The binder covers a surface of strands and loops on a cupin from Pseudopedobacter, where lysines surround a small nonpolar patch.

Target sequence: MKDNTINEILSQLPSSNKPIIKVLKKGTDSKTIVLGLKEGITLKEHKTNIPTTLLVIKGNVVYKEKYREINLESFDSLEIPTDVIHSVYSLEDSICLLIQG

Starting binder sequence: MSREEILEQEIEELKDLALFIVENEGIKDYKKGLKAVKEIVEDYRKDFLEKGYSKKEIEEKLEEFYEEFYYEVKMMEIEGNLQ

Predicted complex (target, then binder):
């Protein structure tokens, strides 16, 4: 079955001033989440107890922790450590995956 | 999209973001979940007012959000207790 979740997020970005989050795929021990961020939007500080890969499929974001900031462009990825407070800021309209499991 | 359809879309976005935070932070208690997402909910409420939705429309849709949020956090609590 064709999935259009990412295209739906792209259509929503122009009118949203908040992060857009959709589950793309959920398995027994895995989850892939799509994160959409319009330019200038921040996924505010939070932490996760789930090992997560942040992968940028289109755009440009800044991953921020207390002691480091990492710029990620299209196709860059980063392993988000568990239990570390972080945020993600978008420098231009961006689509990311949060891969868990 | 109609004005009502836009409001419904925004409430769905709120739900997805709220549940993402609660799940990723490992929050399994409804009252702690509400506290964790309070700022996000208030940001949406403020935006709806600025867009001209009535207080009645907003509170009806937020009540739908809270009912679903309760159900989802309760399911997370049940699943966590089975581990």

All structures and binding effects here are inferred by computation, not observed. Each round mutates the incumbent, the best binder so far, and is compared with it.

## Round 1

Do Q9Y, D16Y, E25Y and G26Y undermine what the incumbent does well?

Result: Yes, severely, by prediction. No reliable binding arrangement emerges. In the incumbent's first helix, Q9 and E25 rest against target Q12 and K47, and D16 pairs with target K22. G26, in the following loop, grazes target N49. Four bulky rings may be too much to accommodate.

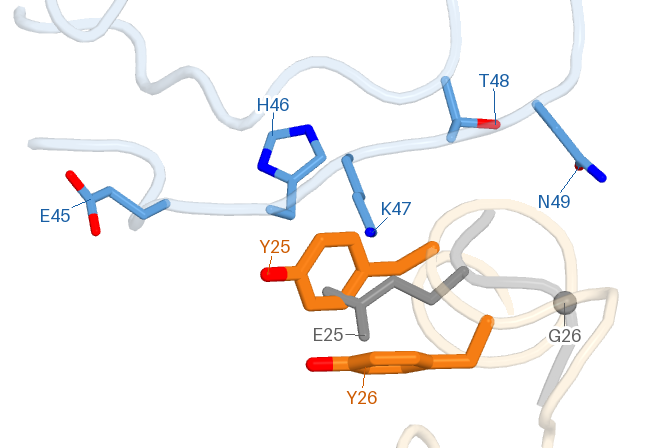
E25Y and G26Y near target H46, K47 and N49, with old side chains gray, new ones orange and target residues blue. In every panel, a dashed line is a polar contact in that particular model; the discussion ignores those that don't recur across predictions.

## Round 2

What happens to binding when the binder carries E25Y and N81D?

Result: Predicted binding improves. The tyrosine's broad ring lies against target H46 as well as K47. Loop position 81, previously without a lasting contact, forms a salt bridge with target K26, and binder D29 gains one with target K47. Binder L17 and F20 lose some packing. Either mutation could explain the gain, and both are carried forward.

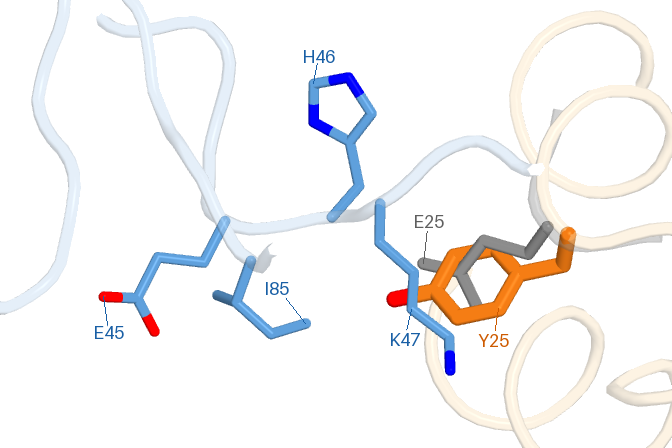
E25Y beside target H46 and K47.

## Round 3

Is binding worse or better with E23V and D47Q?

Result: Much worse in the model, which cannot place the binder reliably. E23 pairs with target K31, while D47, in the second helix, pairs with target K18 and hydrogen-bonds to N17. Both replacements are neutral, so lost charge pairing is a plausible cause.

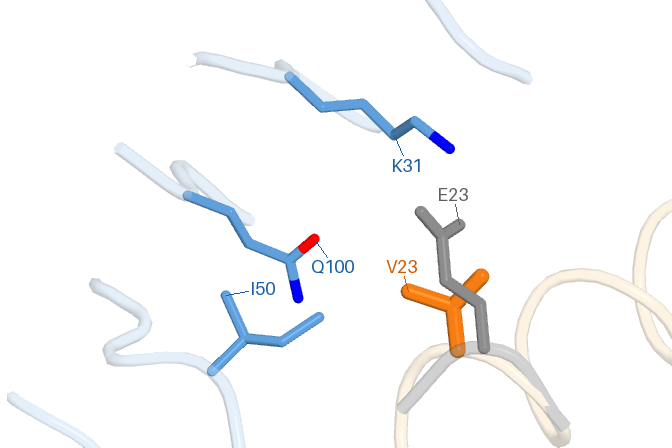
E23V near target K31, with the variant overlaid on the earlier pose.

## Round 4

Does the K32E, D43E variant still hold onto the target as well as before?

Result: No, it is predicted to hold far less well, with no dependable placement. In the second helix, K32 sits near target K47 and D43 pairs with target K44. Removing a repulsion while keeping an acid looks harmless, so these contacts do not explain the loss.

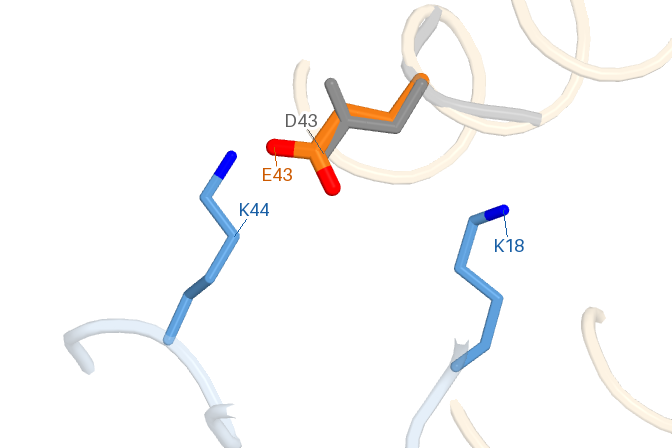
D43E near target K18 and K44, with the variant overlaid on the earlier pose.

## Round 5

Do D16N and D43E make the binder bind better?

Result: No, computed binding stays about level. N16 trades the salt bridge with target K22 for a hydrogen bond to the backbone of target I21. The longer E43 keeps its pairing with target K44 and also packs against it. Since D43E is tolerated here, suspicion for round 4 shifts toward K32E. The incumbent stays.

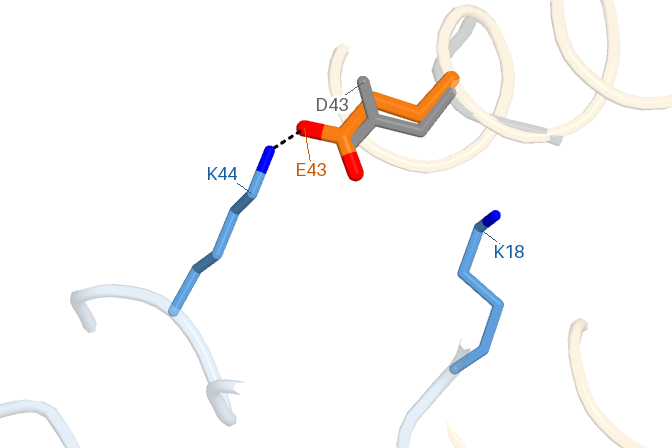
D43E beside target K18 and K44.

## Round 6

Do L17M, E23Y, Y25F and G26A undermine the incumbent's strengths?

Result: Yes, predicted binding falls sharply, and the binder's position becomes uncertain. L17 and G26 make only glancing contacts, and phenylalanine keeps the ring that meets target H46 and K47. E23Y again removes the acid facing target K31, a possible cause among four.

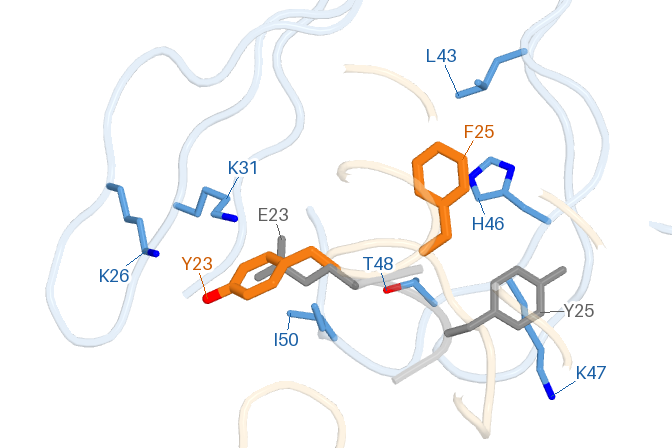
Y25F and E23Y near target K31, H46 and K47, with the variant overlaid on the earlier pose.

## Round 7

What happens to binding with E13D, D16N, N24Q and D43E?

Result: Binding is expected to improve. Position 13, previously just brushing the target, hydrogen-bonds to its Q12. Q24 preserves the asparagine's hydrogen bonds to target T48, Q100 and the N49 backbone. Binder Y25 and D29 add bonds to target N49, and binder D47 packs against target K18.

N16 and E43 repeat their round 5 contacts. That pair made little difference then, so the gain probably involves E13D, N24Q or the combination. All four are carried forward.

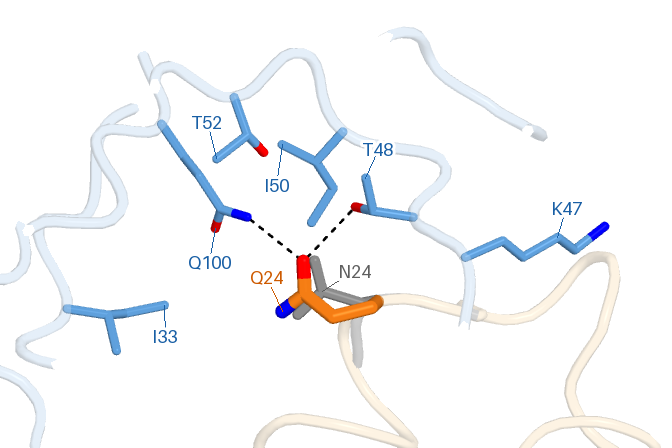
N24Q beside target T48 and Q100.

## Round 8

Is binding worse or better with E43Y and Y44F?

Result: Neither; the prediction is about unchanged. Y43 gives up the salt bridge but lies against target K18 and K44, whose long carbon chains suit an aromatic ring. F44 contacts target K18 as the tyrosine did, suggesting the hydroxyl is dispensable. The incumbent stays.

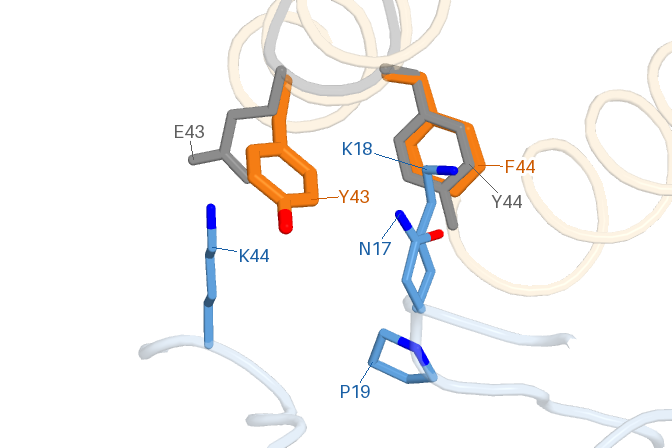
E43Y and Y44F beside target K18 and K44.

## Round 9

Does the E43K, Y44A variant hold on as well as before?

Result: No, modelled binding is far weaker, with no trustworthy arrangement. Lysine brings a positive charge where the glutamate paired with target K44, and alanine removes the ring against target K18. Repulsion, lost packing or both may be responsible.

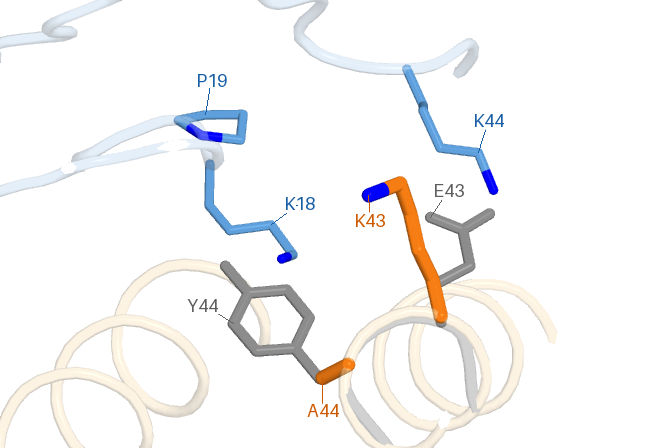
E43K and Y44A near target K18 and K44, with the variant overlaid on the earlier pose.

## Round 10

Do I21V, K28Q, D29Y and D47N make the binder bind better?

Result: No, predicted binding is much worse. The shorter V21 loses contact with target H46, and loop position 28 stops grazing target N49. Y29 still meets target K47, but without the salt bridge or the bond to N49. N47 keeps target N17 but loses K18. Weakening several sites together probably accounts for the drop.

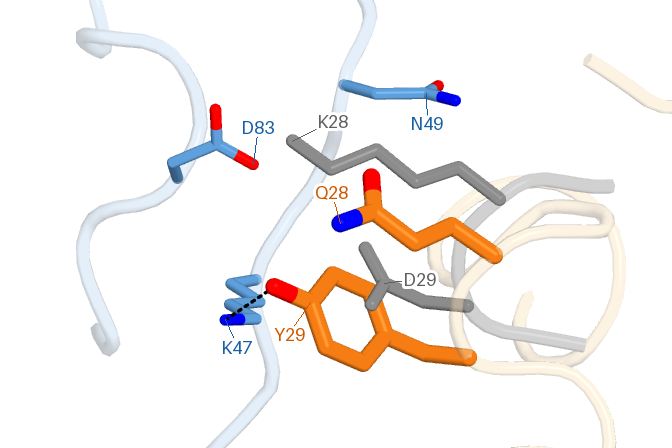
D29Y and K28Q near target K47, N49 and D83.

## Round 11

Do Y25K and Y44I undermine what the incumbent does well?

Result: Yes, heavily, according to the model, which finds no convincing placement. Both mutations remove rings, one against target H46 and K47, the other against target K18. A lysine at binder position 25 may also repel target K47.

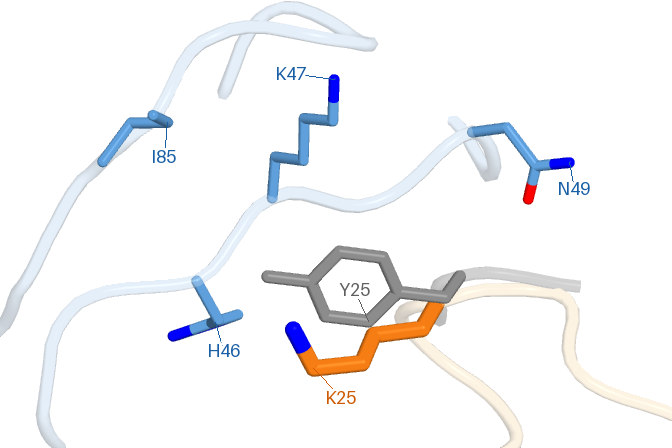
Y25K near target H46, K47 and N49.

## Round 12

What happens to binding when the binder carries D29Q and Y44Q?

Result: Predicted binding deteriorates. Q29 hydrogen-bonds to target K47, losing the salt bridge, the packing and the bond to target N49. Q44 swaps ring packing on target K18 for a hydrogen bond. Contacts along the first helix also shift. Neutral hydrogen bonds seem a poor exchange at these lysines.

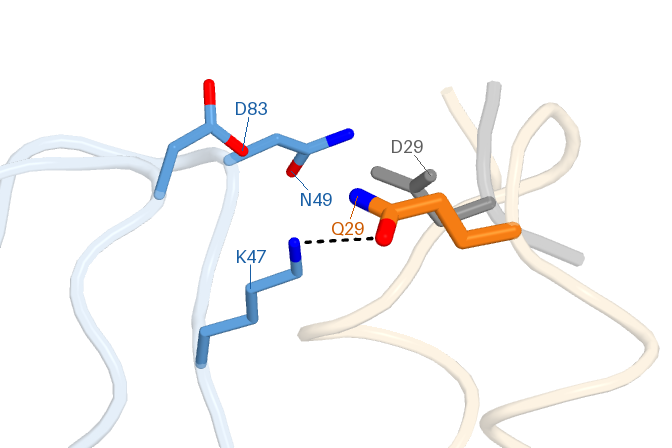
D29Q near target K47, N49 and D83.

## Round 13

Is binding worse or better with F20M and E23K?

Result: Far worse by prediction, and the binder sits differently. F20 covers the nonpolar patch of target I21, I33 and L98, whereas M20 meets target I21 and H46. K23 leaves target K31 for the backbone of target E45. Losing the ring and reversing the charge could each dislodge the helix.

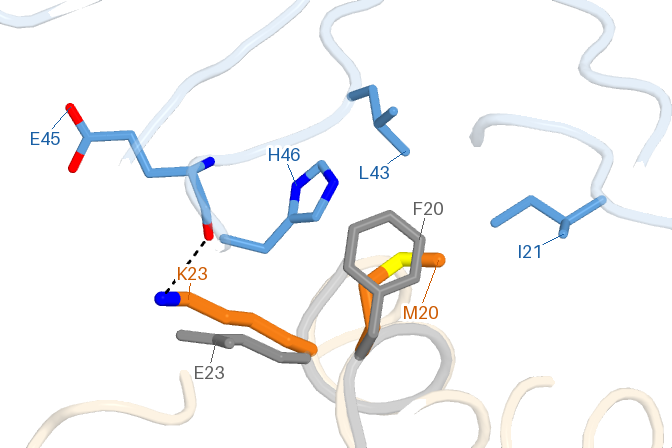
F20M and E23K near target I21, E45 and H46, with the old binder overlaid on the new pose.

## Round 14

Does the Q24M, K51R variant hold on as well as before?

Result: No, its computed hold is much weaker. M24 rests against target T48 and Q100 but lacks the amide that hydrogen-bonded to them. Binder Y25 and D29 also lose their bonds to target N49. Position 51, in the second helix, remains a positive charge near target K18, so Q24M is the likelier cause.

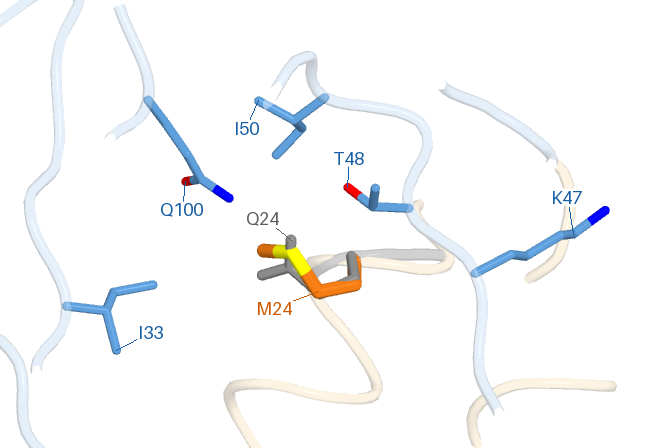
Q24M beside target T48 and Q100.

## Round 15

Do E10D and Q24L make the binder bind better?

Result: No, predicted binding drops steeply, leaving no credible arrangement. E10, in the first helix, has no lasting target contact. Leucine, like methionine, cannot replace the amide's bonds to target T48 and Q100, which again suggests that position 24 needs a polar tip.

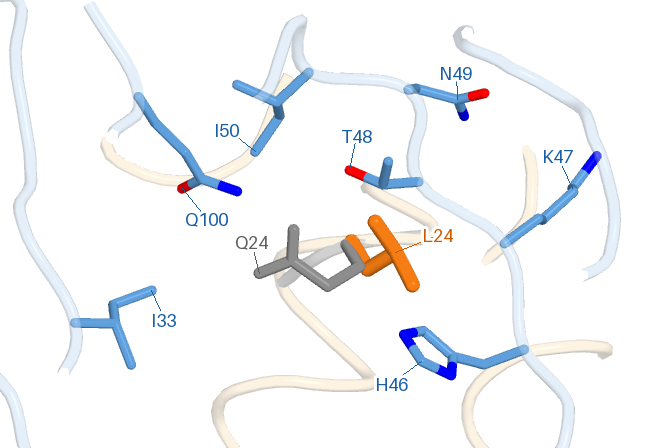
Q24L near target T48, N49 and Q100, with the variant overlaid on the earlier pose.

## Round 16

Do D47E and D81N undermine the incumbent's strengths?

Result: Yes, binding is predicted to weaken. E47 keeps the salt bridge to target K18 but loses its packing there and the bond to target N17, perhaps because it is too long. Neutral N81 only skims target K26. Binder D29 and E43 also lose contacts, and neither mutation can be singled out.

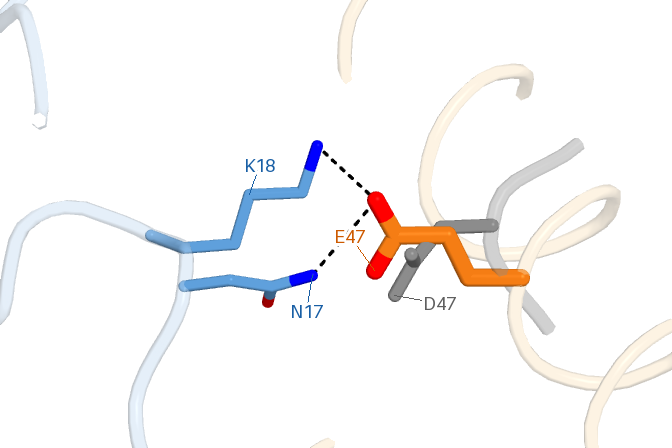
D47E beside target N17 and K18.

## What this target wants

The best design comes from round 7. It carries E13D, D16N, N24Q, E25Y, D43E and N81D, and is predicted to bind far better than the start, with a confidently modelled interface.

Final binder sequence: MSREEILEQEIEDLKNLALFIVEQYGIKDYKKGLKAVKEIVEEYRKDFLEKGYSKKEIEEKLEEFYEEFYYEVKMMEIEGDLQ

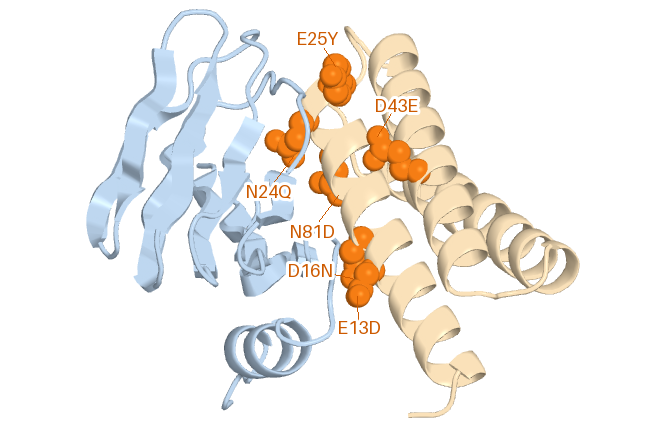
The final complex, with the target pale blue, the binder pale orange and side chains that differ from the start as orange spheres.

Because mutations come in groups, these preferences are inferences. The predictions favor a first helix with F20 on the target's nonpolar patch, I21 against target H46, an amide at position 24 bonding to target T48 and Q100, and Y25 across target H46 and K47.

Around that core, they favor acids facing lysines: binder E23 with target K31, D29 with K47, D47 with K18 and D81 with K26. Binder position 44 appears to want an aromatic ring against target K18. Position 43 accepts an acid or, alongside F44, a tyrosine, and position 16 accepts aspartate or asparagine.

The predictions argue against nonpolar side chains at position 24, lysines facing the target's lysines, removing the rings at 20, 25 or 44, neutralizing the acids at 23, 29 or 47, and adding many bulky residues at once.